# Substitutions in a minibinder against a Chryseobacterium TonB domain protein

The target is a TonB C-terminal domain-containing protein from Chryseobacterium.

Target sequence: MKKLIIISVLLFGYFIQAQEVAGTTDLEELDLRKNKADIYNAMEKPAYFPKGSLVFRQKFAKNFKEKNVMSKETEKCELTFVIERDGTLTDIKASGTNESFNNEAIRAVSKIKDKWIPAEIDGYKVRYRFRLPLTINFK

Starting binder sequence: SEEQEARDNSEEADQLDIELLREIMAMGETEEQVAAAAKKNGLSKALTFRLRLVVTMYNIAKAEEEQQQ

Co-folded model of the target and the binder:
């Protein structure tokens, strides 16, 4: 199929150099040593999806069914959920003016059963409210 | 048939999403630029919608990080 050729053209047809950010790898190794976090009340690590934010967004988008949303306009909502200390999700809510968009956002994230890495404060696992603002045009 | 196209598009989306998404995120393109490129390169409507959704989530998150500095 022509899919691989199309991807190659996309890569060549755009200026793709210089986007690999110098990873934070060296900084993370140094900063994770508590040098900055020895000021107490400061070491806070947010919850994160173990395979990375991109994989989470990919899974969410795969679950999201455009047909379930009744709209011909740009829709916005704020999807929130609590990441528990065991990495499960609770209290999933969406706030926007279009209820079908809200409900589909809730449904799509609820189907992601992968456990998150919970947030930490000073090395202790804590519950964390994650916010995922969503905006997309259904025109 | 449309059912075969839907299955084929879903399978195609699974194969391409990670690599394409990684490069698109690195380029910092807008949702509209991504949609135009996807259509120009023959991606299905379903894959194009998924790409648009991922890009908008990324762009919003990036904008919020820059705001909170």
């Amino acid at each position: 199929m022509k899919k691989l050729i199309i991807i190659s053209v996309l890569l060549f047809g755009y200026f793709i150099q210089a986007q690999e950010v110098a990873g934070t790898t060296d900084l993370e190794e140094l900063d994770l040593r508590k040098n900055k976090a020895d000021i107490y009340n400061a070491m806070e690590k947010p919850a994160y999806f173990p395979k990375g934010s991109l994989v989470f967004r990919q899974k969410f988008a795969k679950n999201f069914k455009e047909k379930n949303v009744m709209s011909k306009e740009t829709e916005k909502c704020e999807l929130t959920f609590v990441i528990e200390r065991d990495g499960t999700l609770t209290d999933i809510k969406a706030s926007g003016t279009n209820e079908s968009f809200n409900n589909e956002a809730i449904r799509a994230v609820s189907k992601i059963k992968d456990k998150w890495i919970p947030a930490e404060i000073d090395g202790y696992k804590v519950r964390y409210r994650f916010r995922l603002p969503l905006t997309i045009n259904f025109k | 048939s449309e059912e075969q196209e839907a299955r084929d598009n879903s399978e195609e989306a699974d194969q391409l999403d990670i690599e394409l998404l990684r490069e698109i995120m690195a380029m910092g393109e807008t949702e509209e630029q991504v949609a135009a490129a996807a259509k120009k390169n023959g991606l299905s409507k379903a894959l194009t919608f998924r790409l648009r959704l991922v890009v908008t989530m990324y762009n919003i998150a990036k904008a919020e990080e820059e705001q909170q500095q």

All structures, gains, losses and neutral effects described here are computed, not measured.

## 1. Glu29→Tyr

Is Glu29→Tyr in the binder tolerated without loss of affinity?

Yes, predicted affinity is about the same. Position 29 lies in a binder loop, where neither glutamate nor tyrosine keeps a lasting contact with the target. The binder's modelled placement shifts, but the aromatic ring brings no evident benefit. The starting design remains the parent sequence, on which the next trial builds.

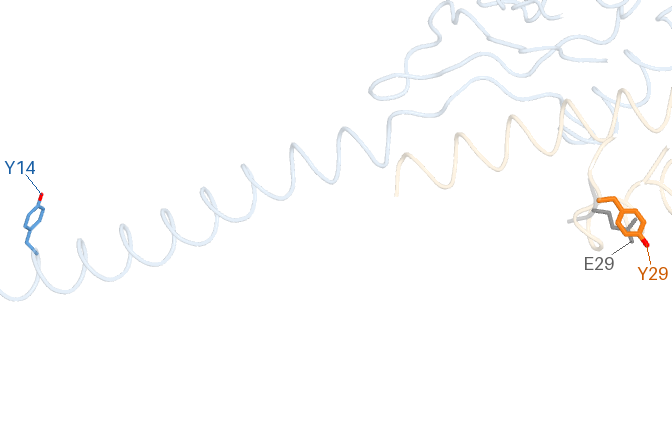
Glu29→Tyr is shown with target Tyr14, with the old side chain in gray, the new one in orange and the target in blue. In every panel, a dashed line is a polar contact in that particular model; a bond that most other predictions lack is treated as absent in the text.

## 2. Ile60→Val

What does Ile60→Val do to binding?

It impairs predicted binding. Ile60, on binder helix 4, rests against Pro133 and Leu134 in a target strand. Valine, one carbon smaller, still reaches Pro133 but loses Leu134, which suggests that the extra nonpolar reach matters here. The parent sequence keeps Ile60.

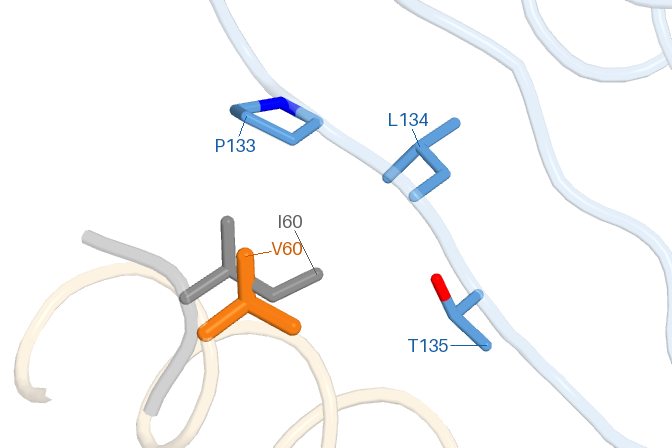
Ile60→Val is shown with target Pro133, Leu134 and Thr135.

## 3. Phe49→Asn + Met57→Tyr

Where does the Phe49→Asn + Met57→Tyr variant stand relative to the parent sequence?

Far behind in predicted binding, with no reliable placement on the target. Both positions are on binder helix 4. In the parent sequence, Phe49 lies against target Phe64, Glu66, Ile136 and Phe138, while Met57 nestles among target Arg57, Phe60, Leu132 and Leu134.

Asparagine offers a small polar group to a largely hydrophobic patch, and a rigid tyrosine ring may not fit where flexible methionine does. Either substitution or both could be responsible, and neither is kept.

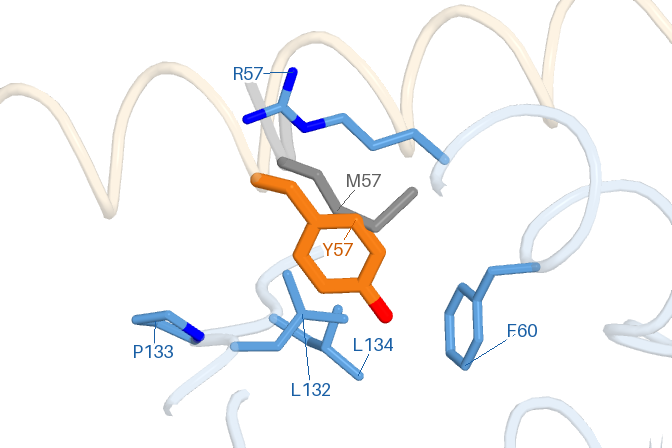
Met57→Tyr is overlaid on the parent sequence's pose, with target Arg57, Phe60, Leu132, Pro133 and Leu134.

## 4. Ala37→Leu

Does Ala37→Leu help or hurt?

Neither, according to the prediction. Ala37 on binder helix 3 has no persistent partner on the target, and leucine finds none, although the binder settles in a shifted position. The added hydrophobic surface apparently goes unused, so the parent sequence stays as it is.

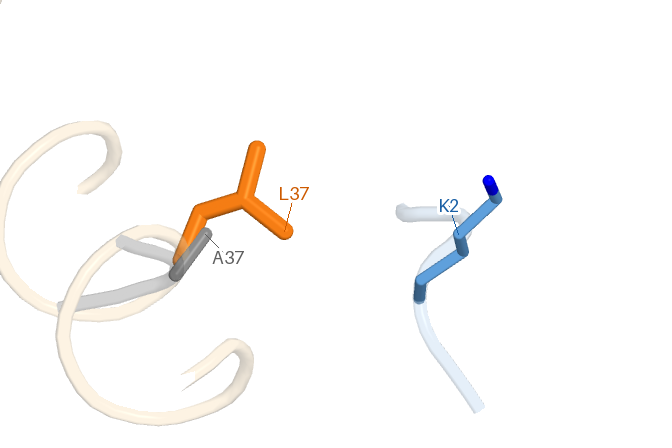
Ala37→Leu is shown with target Lys2, with the earlier binder superimposed on the new pose.

## 5. Thr56→Ser + Tyr58→Leu

In which direction, if any, does binding move with Thr56→Ser + Tyr58→Leu?

Upward: predicted binding improves. On binder helix 4, serine preserves threonine's hydrogen bond to the backbone of target Thr135, and leucine takes over tyrosine's contact with target Arg57. Elsewhere, binder Leu21 loses touch with target Leu54.

These contacts do not explain the gain. The smaller side chains may let the helix seat more comfortably, but neither can be credited alone. Both substitutions enter the parent sequence.

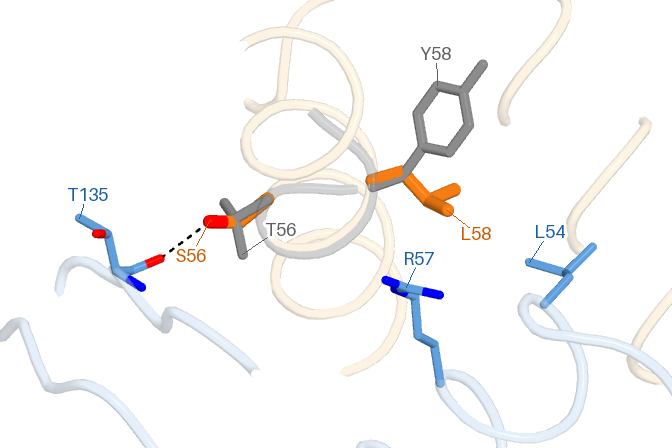
Thr56→Ser + Tyr58→Leu is shown with target Leu54, Arg57 and Thr135.

## 6. Arg50→Ala + Ser56→Arg

Is binding diminished in the Arg50→Ala + Ser56→Arg variant?

Yes, predicted binding falls sharply, and no dependable bound arrangement emerges. On helix 4 of the parent sequence, Arg50 leans on target Ala61 and Lys62, and Ser56 hydrogen-bonds to the backbone of target Thr135.

Alanine removes most of the side chain at position 50, while arginine may crowd the close approach to the strand at position 56. This trial cannot separate the two effects, and the pair is dropped.

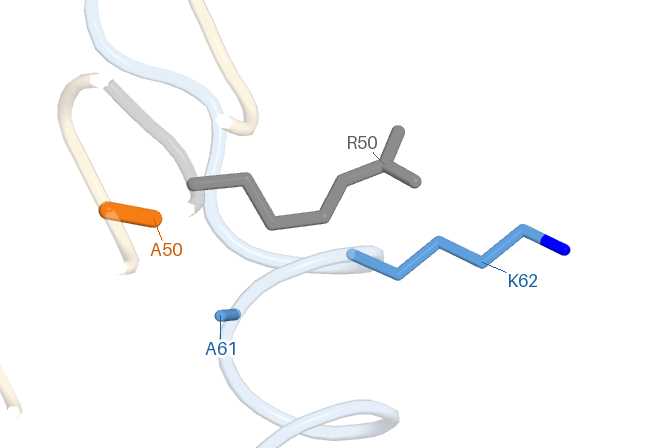
Arg50→Ala is overlaid on the parent sequence's pose, with target Ala61 and Lys62.

## 7. Glu65→Ala

Can the binder take Glu65→Ala without losing affinity?

Yes, computed affinity is essentially unchanged. Although position 65 is on binder helix 4, neither glutamate nor alanine engages the target steadily there. It is the neighbouring binder Glu64 that forms a salt bridge with target Arg131, which may be why the charge at 65 is dispensable. With nothing gained, Glu65 stays.

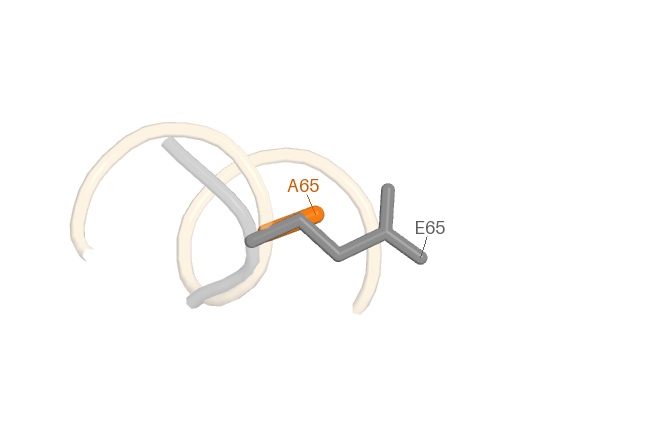
Glu65→Ala is shown, with no target residue near enough to draw.

## 8. Ile18→Ala

What effect does Ile18→Ala have on binding?

It leaves predicted binding about where it was. In this parent sequence, Ile18 on helix 2 only grazes target Gln58, and alanine does the same. Binder Leu58 also picks up a contact with target Leu54. Shortening such a lightly engaged side chain seems to cost little, but the substitution is not carried forward.

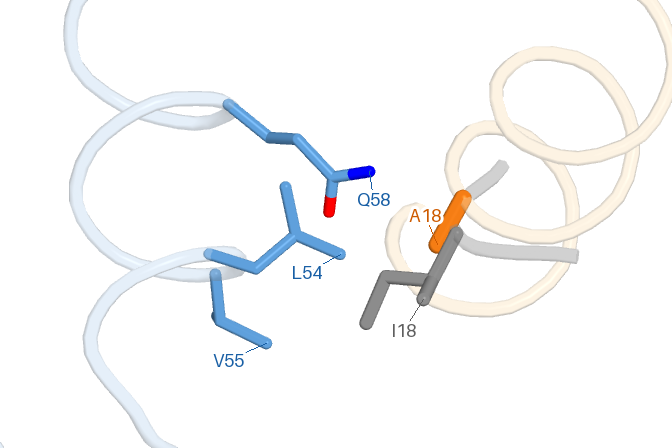
Ile18→Ala is shown with target Leu54, Val55 and Gln58.

## 9. Leu53→Glu

How does the Leu53→Glu variant compare with the parent sequence?

It is predicted to bind far more weakly, and its position on the target is uncertain. Leu53, on binder helix 4, sits among Phe60, Ala61, Phe64 and Ile136 of the target, between its helix and strand. Glutamate would put a negative charge in these nonpolar surroundings, probably at a high cost in lost hydration. Leu53 is retained.

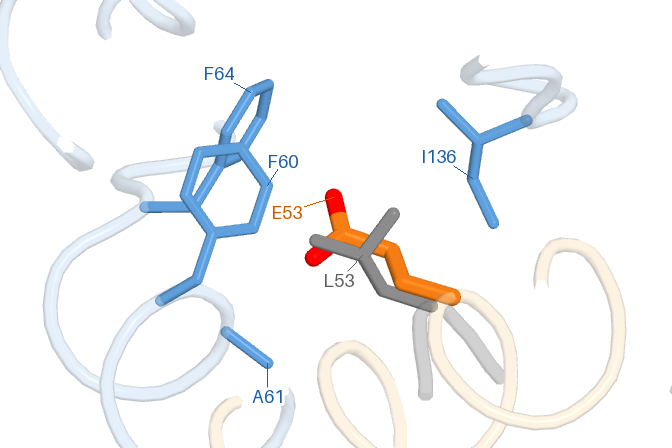
Leu53→Glu is overlaid on the parent sequence's pose, with target Phe60, Ala61, Phe64 and Ile136.

## 10. Ser56→Tyr

Does Ser56→Tyr help or hurt?

It hurts predicted binding badly, leaving no trustworthy model of the complex. Binder Ser56 hydrogen-bonds to the backbone of target Thr135. Tyrosine also has a hydroxyl, but holds it at the end of a large ring, probably too far out for the same bond.

Since serine and threonine both fit, limited room is a likely cause, and it may also have affected arginine in trial 6. Ser56 stays.

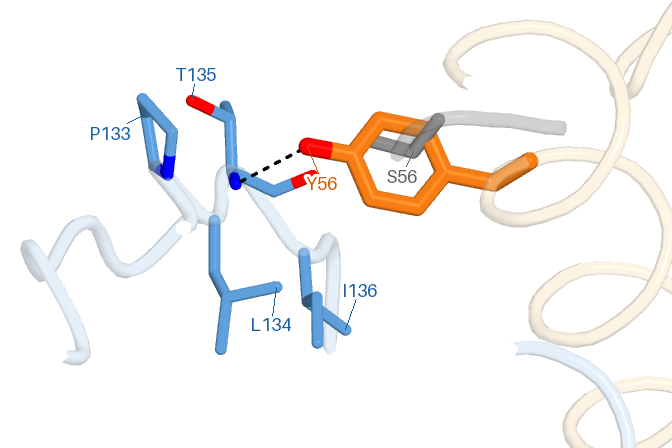
Ser56→Tyr is shown with target Pro133, Leu134, Thr135 and Ile136.

## 11. Ile18→Leu

Which way, if at all, does Ile18→Leu shift binding?

There is no clear predicted change. Leucine on binder helix 2 settles against target Leu54 and Gln58, whereas isoleucine only brushes Gln58. Fuller contact in a model evidently need not mean a better design, and the parent sequence keeps Ile18.

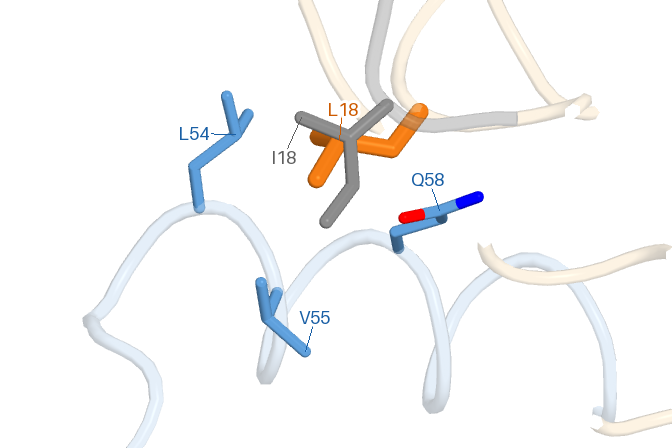
Ile18→Leu is shown with target Leu54, Val55 and Gln58.

## 12. Leu58→Val

Is binding diminished in the Leu58→Val variant?

No, predicted binding holds about steady. Leu58 on binder helix 4 lies against target Arg57, while the shorter valine only skims target Leu54 and Arg57. Close packing appears less important here than at binder position 60, where valine was a setback. Leu58 remains in the parent sequence.

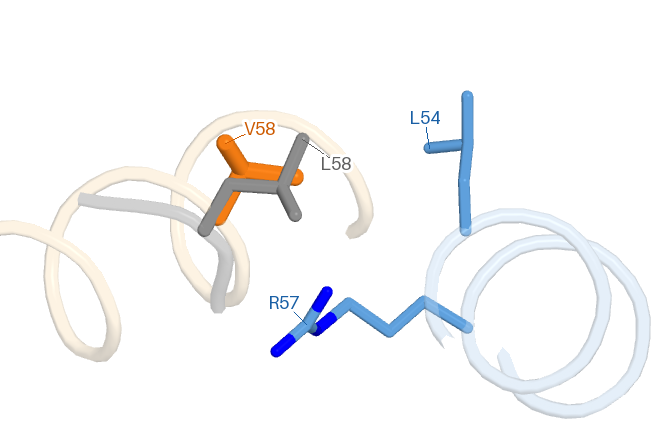
Leu58→Val is shown with target Leu54 and Arg57.

## 13. Glu29→Gly

Is Glu29→Gly tolerated without loss of affinity?

Yes, and predicted affinity even improves. Neither residue in this binder loop stays in touch with the target, so contacts do not account for the result.

Glycine can adopt backbone angles that other residues disfavor and may ease the turn between helices. That would fit the neutral result with tyrosine, which also removes the charge but adds no such freedom. Gly29 joins the parent sequence.

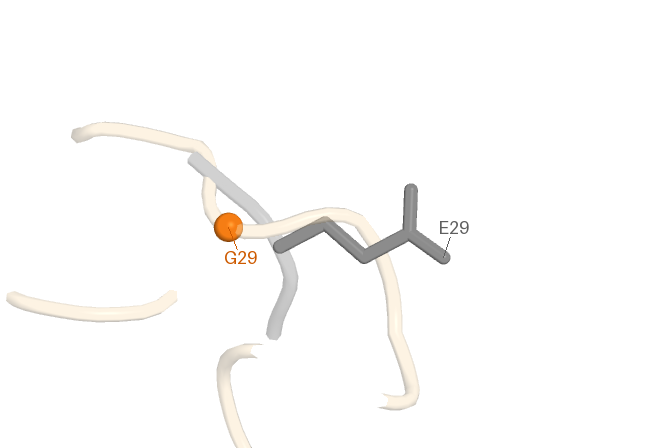
Glu29→Gly is shown, with no target residue within drawing distance.

## 14. Leu53→Gly

What does Leu53→Gly do to binding?

It severely impairs predicted binding, and the binder cannot be placed with any certainty. Glycine removes the side chain that fills the space among target Phe60, Ala61, Phe64 and Ile136, and it may also destabilize binder helix 4. Together with the glutamate result, this suggests that the site needs hydrophobic bulk as well as an absence of charge. Leu53 is kept.

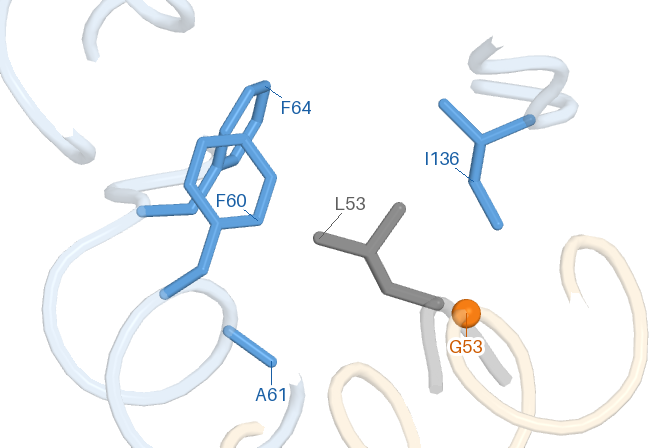
Leu53→Gly is overlaid on the parent sequence's pose, with target Phe60, Ala61, Phe64 and Ile136.

## 15. Asp17→Ile

Where does the Asp17→Ile variant stand relative to the parent sequence?

Ahead in predicted binding. At this position on binder helix 2, aspartate and isoleucine each make only glancing contact with target Gln58. Elsewhere, binder Asp14 gains packing against target Lys62, and binder Val54 loses contact with target Gln58.

The benefit may be indirect, perhaps from a steadier helix or less repulsion between the binder's acidic residues, but the contacts do not settle it. Ile17 enters the parent sequence.

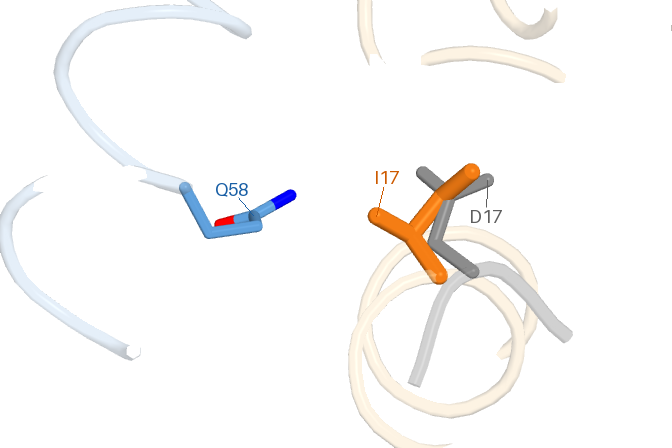
Asp17→Ile is shown with target Gln58.

## 16. Ile18→Met

Does Ile18→Met help or hurt?

Neither, as predicted binding is about level. In the current parent sequence, Ile18 rests against target Leu54 and Gln58. Methionine keeps those contacts, while binder Leu21 loses its contact with target Leu54. As with alanine and leucine, the position seems indifferent to which of these nonpolar side chains it carries, and Ile18 stays.

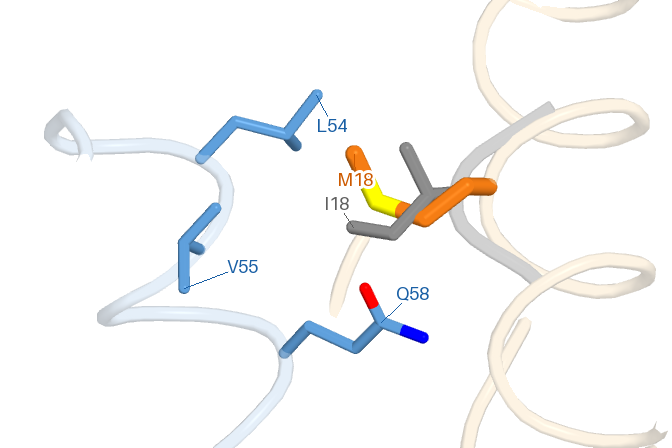
Ile18→Met is shown with target Leu54, Val55 and Gln58.

## What does this target want from a binder?

The best design of the series carries Asp17→Ile + Glu29→Gly + Thr56→Ser + Tyr58→Leu. It is predicted to bind far better than the starting design, and its interface is modelled with confidence.

Final binder sequence: SEEQEARDNSEEADQLIIELLREIMAMGGTEEQVAAAAKKNGLSKALTFRLRLVVSMLNIAKAEEEQQQ

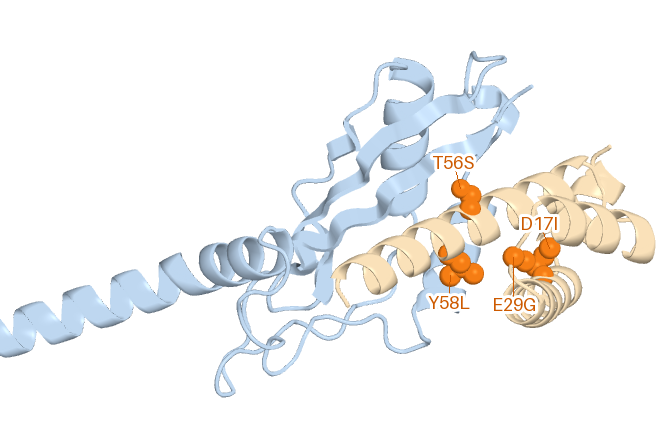
The whole final complex is shown with the target in pale blue, the binder in pale orange and the side chains that differ from the start as orange spheres.

The predictions favor a binder helix that lays hydrophobic side chains between the target's helix and strand. Binder Leu53, facing target Phe60, Ala61, Phe64 and Ile136, has the clearest support. Binder Phe49 and Met57 extend this surface, though they are tested only together. At binder position 60, isoleucine is preferred to valine, apparently because it reaches target Leu134.

Along the strand, the models favor a small hydroxyl side chain at binder position 56, bonded to the backbone of target Thr135. They also pair binder Arg52 with the backbone of target Asn137, binder Glu64 with target Arg131 and, away from the strand, binder Asp14 with target Lys62, although no trial substitutes these residues.

Other binder positions are more forgiving: 18 accepts alanine, leucine or methionine in place of isoleucine, and 58 accepts leucine or valine. Glycine at loop position 29 and isoleucine at 17 are favored despite little or no target contact.

The predictions argue against glutamate or glycine at binder position 53, a bulky residue such as tyrosine at 56, and shortening to valine at 60, as well as the pairs Phe49→Asn + Met57→Tyr and Arg50→Ala + Ser56→Arg.